The target was a DUF177 domain-containing protein from Rubrivirga, represented by the sequence: MFRVRIAPLPDGLHQETHHPSAEDLGLDPEVFSGIEVDLRLDVAERRVLAAYTARATARLECDRTLEMYDEPVEADHAVLFSADAQPDGDDPDDDLLPLDADALAIDLTAPVHDTLLLALPLRRVSPAARAAEIPTTFGEPDDDDDSPADHRWAALRGLRPDGDPDSSD

The starting binder was a nanobody, numbered here sequentially along its chain: QVQLVESGGGLVRPGGSLRLSCAASGSISSIVTMGWYRQAPGKQRELVARIILGSYKDYADSVKGRFTISRDNAKNAVYLQMNSLKPEDTAVYYCNAEPASPSGGDYWGQGTQVTVSS

Predicted starting complex, target first:
Amino acid sequence: MFRVRIAPLPDGLHQETHHPSAEDLGLDPEVFSGIEVDLRLDVAERRVLAAYTARATARLECDRTLEMYDEPVEADHAVLFSADAQPDGDDPDDDLLPLDADALAIDLTAPVHDTLLLALPLRRVSPAARAAEIPTTFGEPDDDDDSPADHRWAALRGLRPDGDPDSSD
Amino acid sequence: QVQLVESGGGLVRPGGSLRLSCAASGSISSIVTMGWYRQAPGKQRELVARIILGSYKDYADSVKGRFTISRDNAKNAVYLQMNSLKPEDTAVYYCNAEPASPSGGDYWGQGTQVTVSS
């Protein structure tokens, strides 16, 4: 479980760095290691905005060679904890979480867990295998995307109807 | 990089209205909060209104019921409708945007003057 204390924090902006274990986040410790969460908290009486960068080393199996290799992963996300949050059940904003009026901490386990899972690459080709596949004689450019998967997934998730709503003011 | 441009400030009599606009350009997909702060001479900058995660609105107590914040996604703009203006609303109003990344700083506009005077 990854809980962050808010009780001693005055209203305003706070920055913290945390190193939860894979087990704290409900992640496989054979896959995820070296987890770092850089956290910005915007604290107010009835809400806490948590914006963060989650970083880890992912130990992956290469799709070509079946060898294990380490891949750094990183993604940004934000969630709002609000005393005014009300679940509607139909199309919930996954980034809105309830805040109890007497809460001493916020629970970032699920958001950070999901952020790191979504940061895993879709194509898993080790750097060594990728270098061995670049032929010089055929002129085909290397168009493989070795960026973290979060860029593709974040764009797809964030561009749908709830991205920048002109809905209710 | 995100750039913020404010407009709509000016001189108005007490009880009047103004509408501030802030247009955002650049890499706006990572912005989690947009809104306005204000600073009167000799005072600290204070929150006026903001939109959090595209939909949740936060207002200073002193402006609740008089000011309304809104967003236009097609234009990447936020607006502050200021009604029933009082002399104590006189300040420079700054557009602000907060990124998701904690290592990045906030983005600020240059400010627009609002003066409420007889």

All structures, and all judgments of whether a swap strengthened, weakened or preserved binding, were computed rather than measured.

The first candidate carried V32T in CDR1 of the binder, where the valine rested against target A78. The swap was a predicted loss for binding, and the starting sequence remained the working design. The complex could not be modelled reliably. Threonine resembles valine in shape but replaces a methyl with a hydroxyl, which probably suited this nonpolar contact less well.

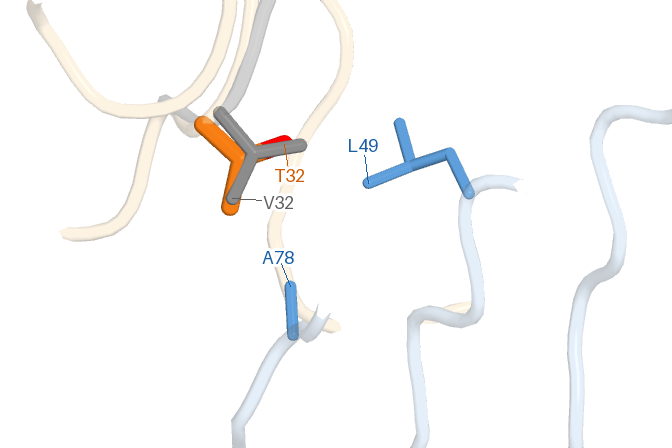
Binder swap V32T beside target L49 and A78, with the old side chain in gray, the new one in orange and target residues in blue. The close-ups each come from a single predicted structure, whose polar contacts are dashed; the text counts only contacts that most of the models share.

In CDR2, D58E lengthened an aspartate that lay against target R47 and formed a salt bridge with it. Predicted affinity increased greatly relative to the working design, and the swap was carried forward. The glutamate kept the salt bridge without the packing. Elsewhere, binder V32 reached target L49 and binder S101 gained a backbone hydrogen bond to target R40, while binder I52 and P102 parted from target L80 and T53, respectively. The extra methylene may have let the charges pair while the neighbouring loops settled more comfortably.

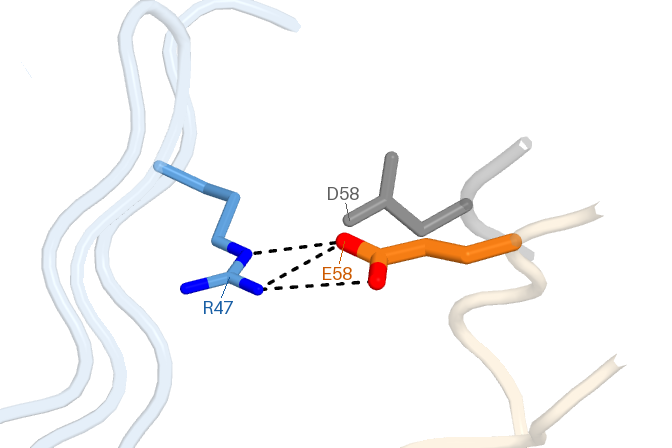
Binder swap D58E beside target R47.

Y56W enlarged a CDR2 aromatic residue that leaned on target R47 and L80. Incorporating it was predicted to leave affinity about the same, so tyrosine was retained. Tryptophan preserved both contacts and extended to target S82 and D84, but touching these polar residues apparently added little.

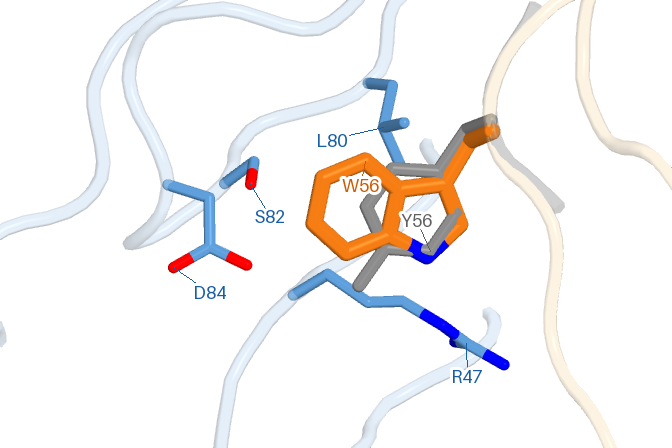
Binder swap Y56W among target R47, L80, S82 and D84.

I52P placed proline in CDR2, where isoleucine had packed against target L49. This was a large predicted loss for binding and was set aside. No dependable bound arrangement emerged. Proline restricts the backbone and lacks an amide hydrogen, so it may have distorted the loop as well as removing a well-fitted side chain.

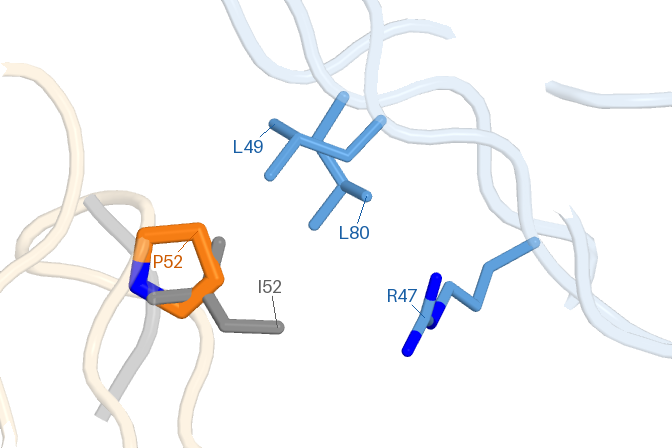
Binder swap I52P near target R47, L49 and L80.

The next candidate, T33H, altered a CDR1 threonine that only grazed target L49. Its modelled affinity fell below that of the working design, which was kept. Histidine made equally marginal contact, although binder E98 gained packing and a salt bridge with target R40. These contacts did not explain the decline.

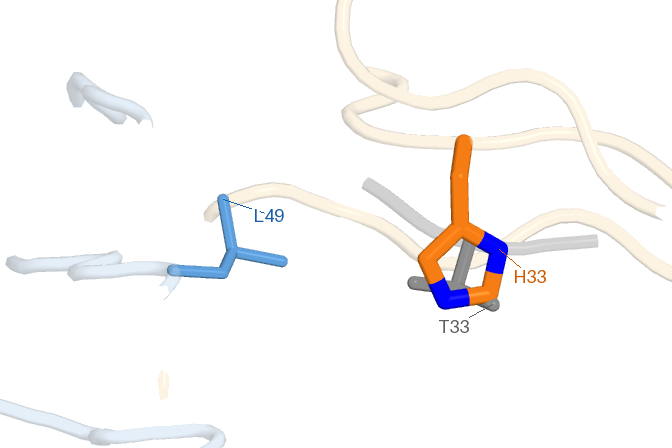
Binder swap T33H beside target L49.

I52F put an aromatic ring in place of the isoleucine that met target L49. Incorporating it was predicted to reduce affinity sharply, and isoleucine stayed. Phenylalanine touched both L49 and L80 of the target, so the additional contact was no guide to the outcome. Together with the proline result, this suggested that the site depended on the size and shape of isoleucine as well as its hydrophobicity.

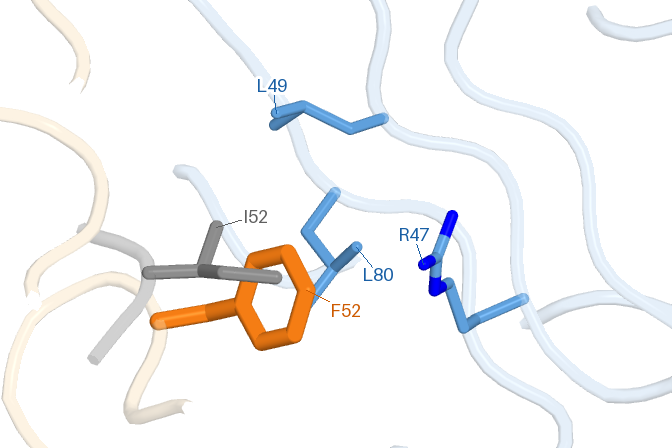
Binder swap I52F near target R47, L49 and L80.

Y56R introduced a positive charge where tyrosine lay against target R47 and L80. The swap was a severe computed loss for binding and was discarded. The binder could not be placed with confidence. Since tryptophan had been tolerated, plausible causes were the loss of an aromatic surface and repulsion from target R47.

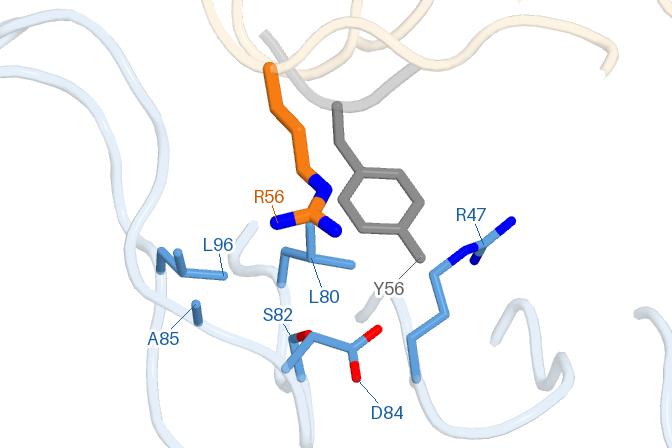
Binder swap Y56R with surrounding target residues, including R47, L80, D84 and L96.

In CDR3, S101Y replaced a serine that made a backbone hydrogen bond to target R40. With this variant, predicted affinity decreased relative to the working design, and it was not adopted. Tyrosine packed against target D38 and Y52, but the hydrogen bond disappeared, as did the contacts of binder V32 with target L49 and binder P102 with target Y52. The ring seemed to have found room at the expense of existing interactions.

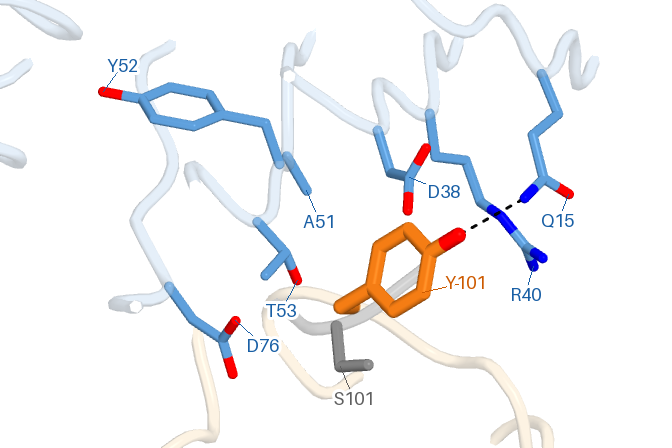
Binder swap S101Y with nearby target residues, including D38, R40 and Y52.

S101R exchanged the same serine, with its backbone bond to target R40, for a long, positively charged residue. Incorporating it was predicted to boost affinity, and it joined E58 in the working design. Arginine retained the hydrogen bond, lay against target D76 and formed salt bridges with target E74 and D76. Pairing with this acidic patch probably outweighed the nearby positive charge of target R55.

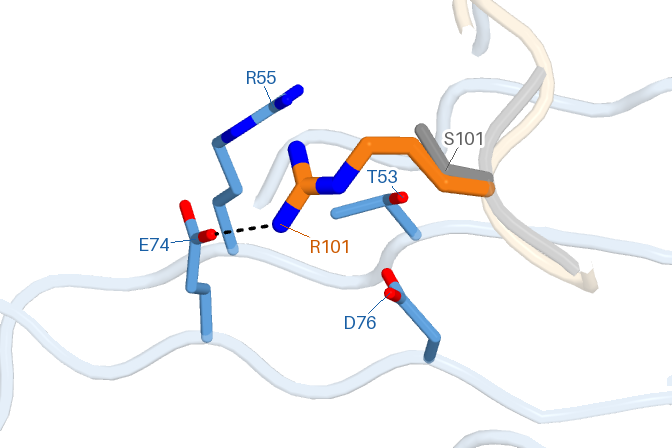
Binder swap S101R among target T53, R55, E74 and D76.

E58D returned the glutamate paired with target R47 to the original aspartate. The reversal was a predicted loss for binding, so glutamate remained. Aspartate still formed the salt bridge, and binder I52 now also touched target R47. As in the earlier comparison, the reach of the acid appeared to matter even when the charge pair survived.

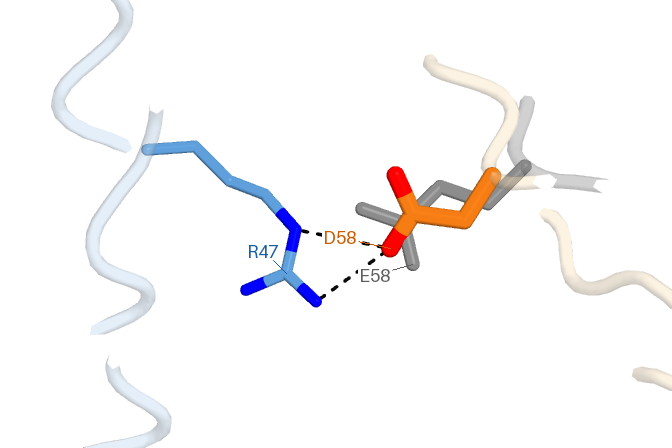
Binder swap E58D beside target R47.

Another candidate combined Y56R, at the tyrosine contacting target R47 and L80, with A100N, at a CDR3 alanine nestled against target D76 and H77. Computed affinity dropped far below that of the working design, and neither swap was kept. The model gave no trustworthy placement from which to read contacts. Y56R had been very damaging alone and may have sufficed here, leaving the effect of A100N unknown.

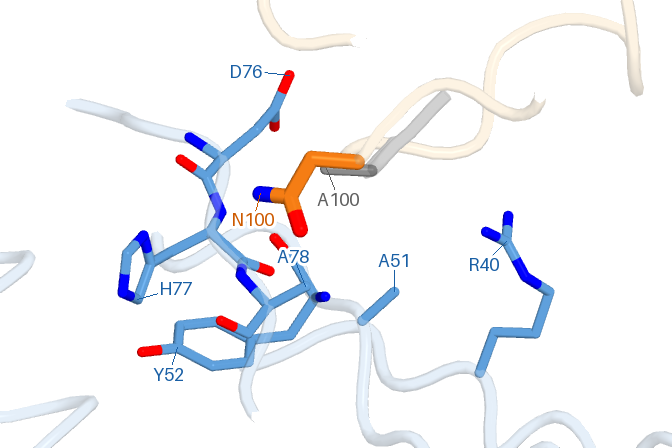
Binder swap A100N, laid onto the earlier design's pose, near target residues including D76, H77 and A78.

L53Y changed a CDR2 leucine seated against target A78, V79, L80 and D95. Incorporating it was expected to reduce affinity greatly, and leucine was retained. Tyrosine still touched target A78 and D95 and hydrogen-bonded to the A78 backbone, but it lost V79 and L80, and the binder shifted. In CDR3, R101 lost its backbone bond to target R40, and P102 left target D38 and L39. The larger ring probably fitted poorly enough to disturb a second loop.

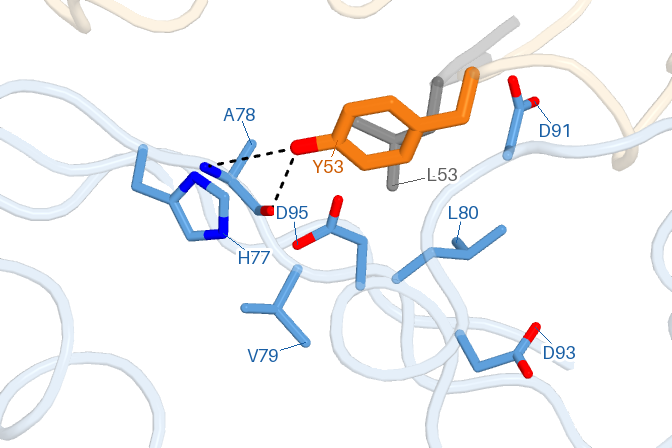
Binder swap L53Y with target residues including A78, V79, L80 and D95.

E58D was then paired with P99L, altering both the salt-bridge partner of target R47 and a CDR3 proline with a backbone hydrogen bond to target R40. The pair was a modelled loss for binding and was dropped. Both interactions persisted, and binder P102 added a backbone bond to target R40. Because E58D alone had also fared worse, no harm could be assigned specifically to P99L.

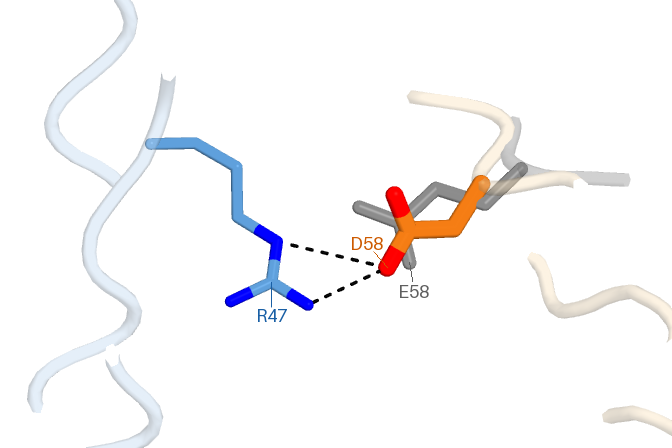
Binder swap E58D, from the candidate also carrying P99L, beside target R47.

G54A and E98Q were introduced together. The CDR2 glycine had no consistent contact with the target, whereas the CDR3 glutamate sat near the similarly charged target D42. Predicted affinity rose relative to the working design, and both swaps were carried forward. Binder A54 packed against target D93 and made a backbone hydrogen bond to it, while binder Q98 had no persistent partner. The gain could have come from the new contact, from relief of charge repulsion, or from both, as neither swap was tested alone.

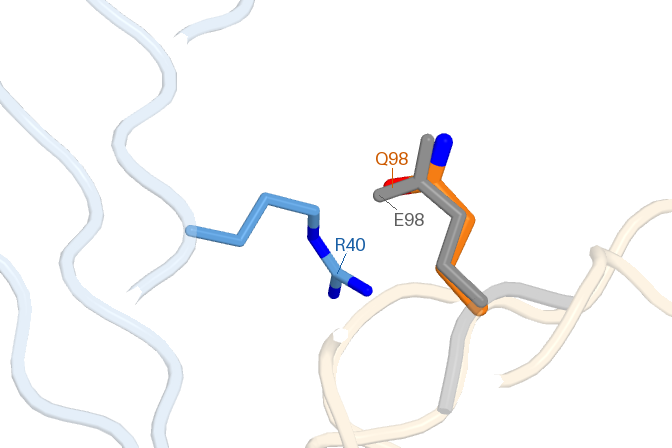
Binder swap E98Q near target R40.

L53Y was tried in this new background, where the leucine contacted target V79, L80, D93 and D95. Incorporating it was again predicted to cut affinity steeply, and it was rejected. Tyrosine once more touched target A78 and D95 and bonded to the A78 backbone, while binder R101 and P102 lost the same interactions as before. The recurrence suggested that the misfit lay with tyrosine itself.

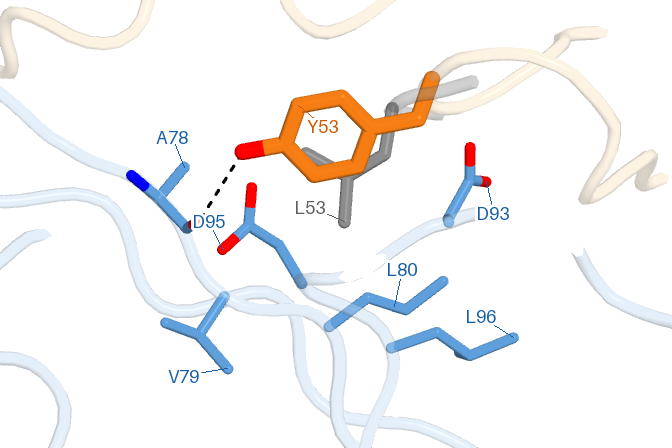
Binder swap L53Y among target A78, V79, L80, D93, D95 and L96.

L53I substituted an isomer for the same leucine, which lay against target V79, L80, D93 and D95. The swap was roughly binding-neutral in the prediction, and the working design stood. Isoleucine gave up target V79 for L96 and kept the other contacts, implying that the site accepted either branching pattern in an aliphatic residue of this size.

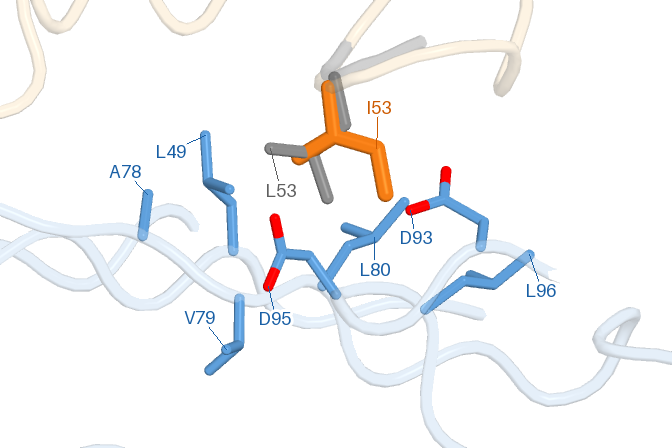
Binder swap L53I with target residues including V79, L80, D93, D95 and L96.

The best design overall carried G54A, D58E, E98Q and S101R. It had a confidently modelled interface and was predicted to bind far better than the starting nanobody. Its sequence was: QVQLVESGGGLVRPGGSLRLSCAASGSISSIVTMGWYRQAPGKQRELVARIILASYKEYADSVKGRFTISRDNAKNAVYLQMNSLKPEDTAVYYCNAQPARPSGGDYWGQGTQVTVSS

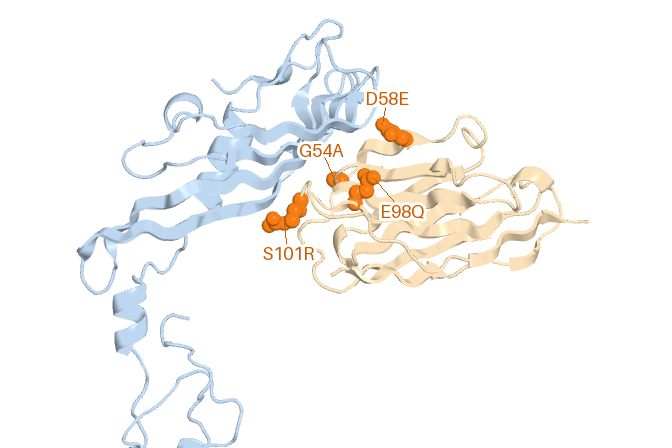
The whole final complex, with the target in pale blue, the binder in pale orange and side chains that differ from the start as orange spheres.

Taken together, the predictions favored a closely fitted hydrophobic centre, with binder V32, I52, L53 and Y56 covering target L49, A78, V79 and L80. Valine was preferred at position 32 and isoleucine at 52, while leucine or isoleucine served at 53 and tyrosine or tryptophan at 56. Around this centre they favored long, complementary charges: glutamate at binder position 58 for target R47, and arginine at 101 for target E74 and D76. Alanine at 54 and neutral glutamine at 98 were favored as a pair. The modelled interface also included a salt bridge from binder R50 to target D42, backbone bonds from CDR3 to target R40, and broad packing by binder P102, although R50 and P102 were never varied.

The changes to avoid in the binder, by the same predictions, were above all proline or phenylalanine at 52, tyrosine at 53 and arginine at 56, followed by threonine at 32, histidine at 33, the shorter acid at 58 and tyrosine at 101. New contacts were favored when they left the central packing and the CDR3 backbone bonds intact, and added aromatic bulk brought no predicted benefit wherever it was tried.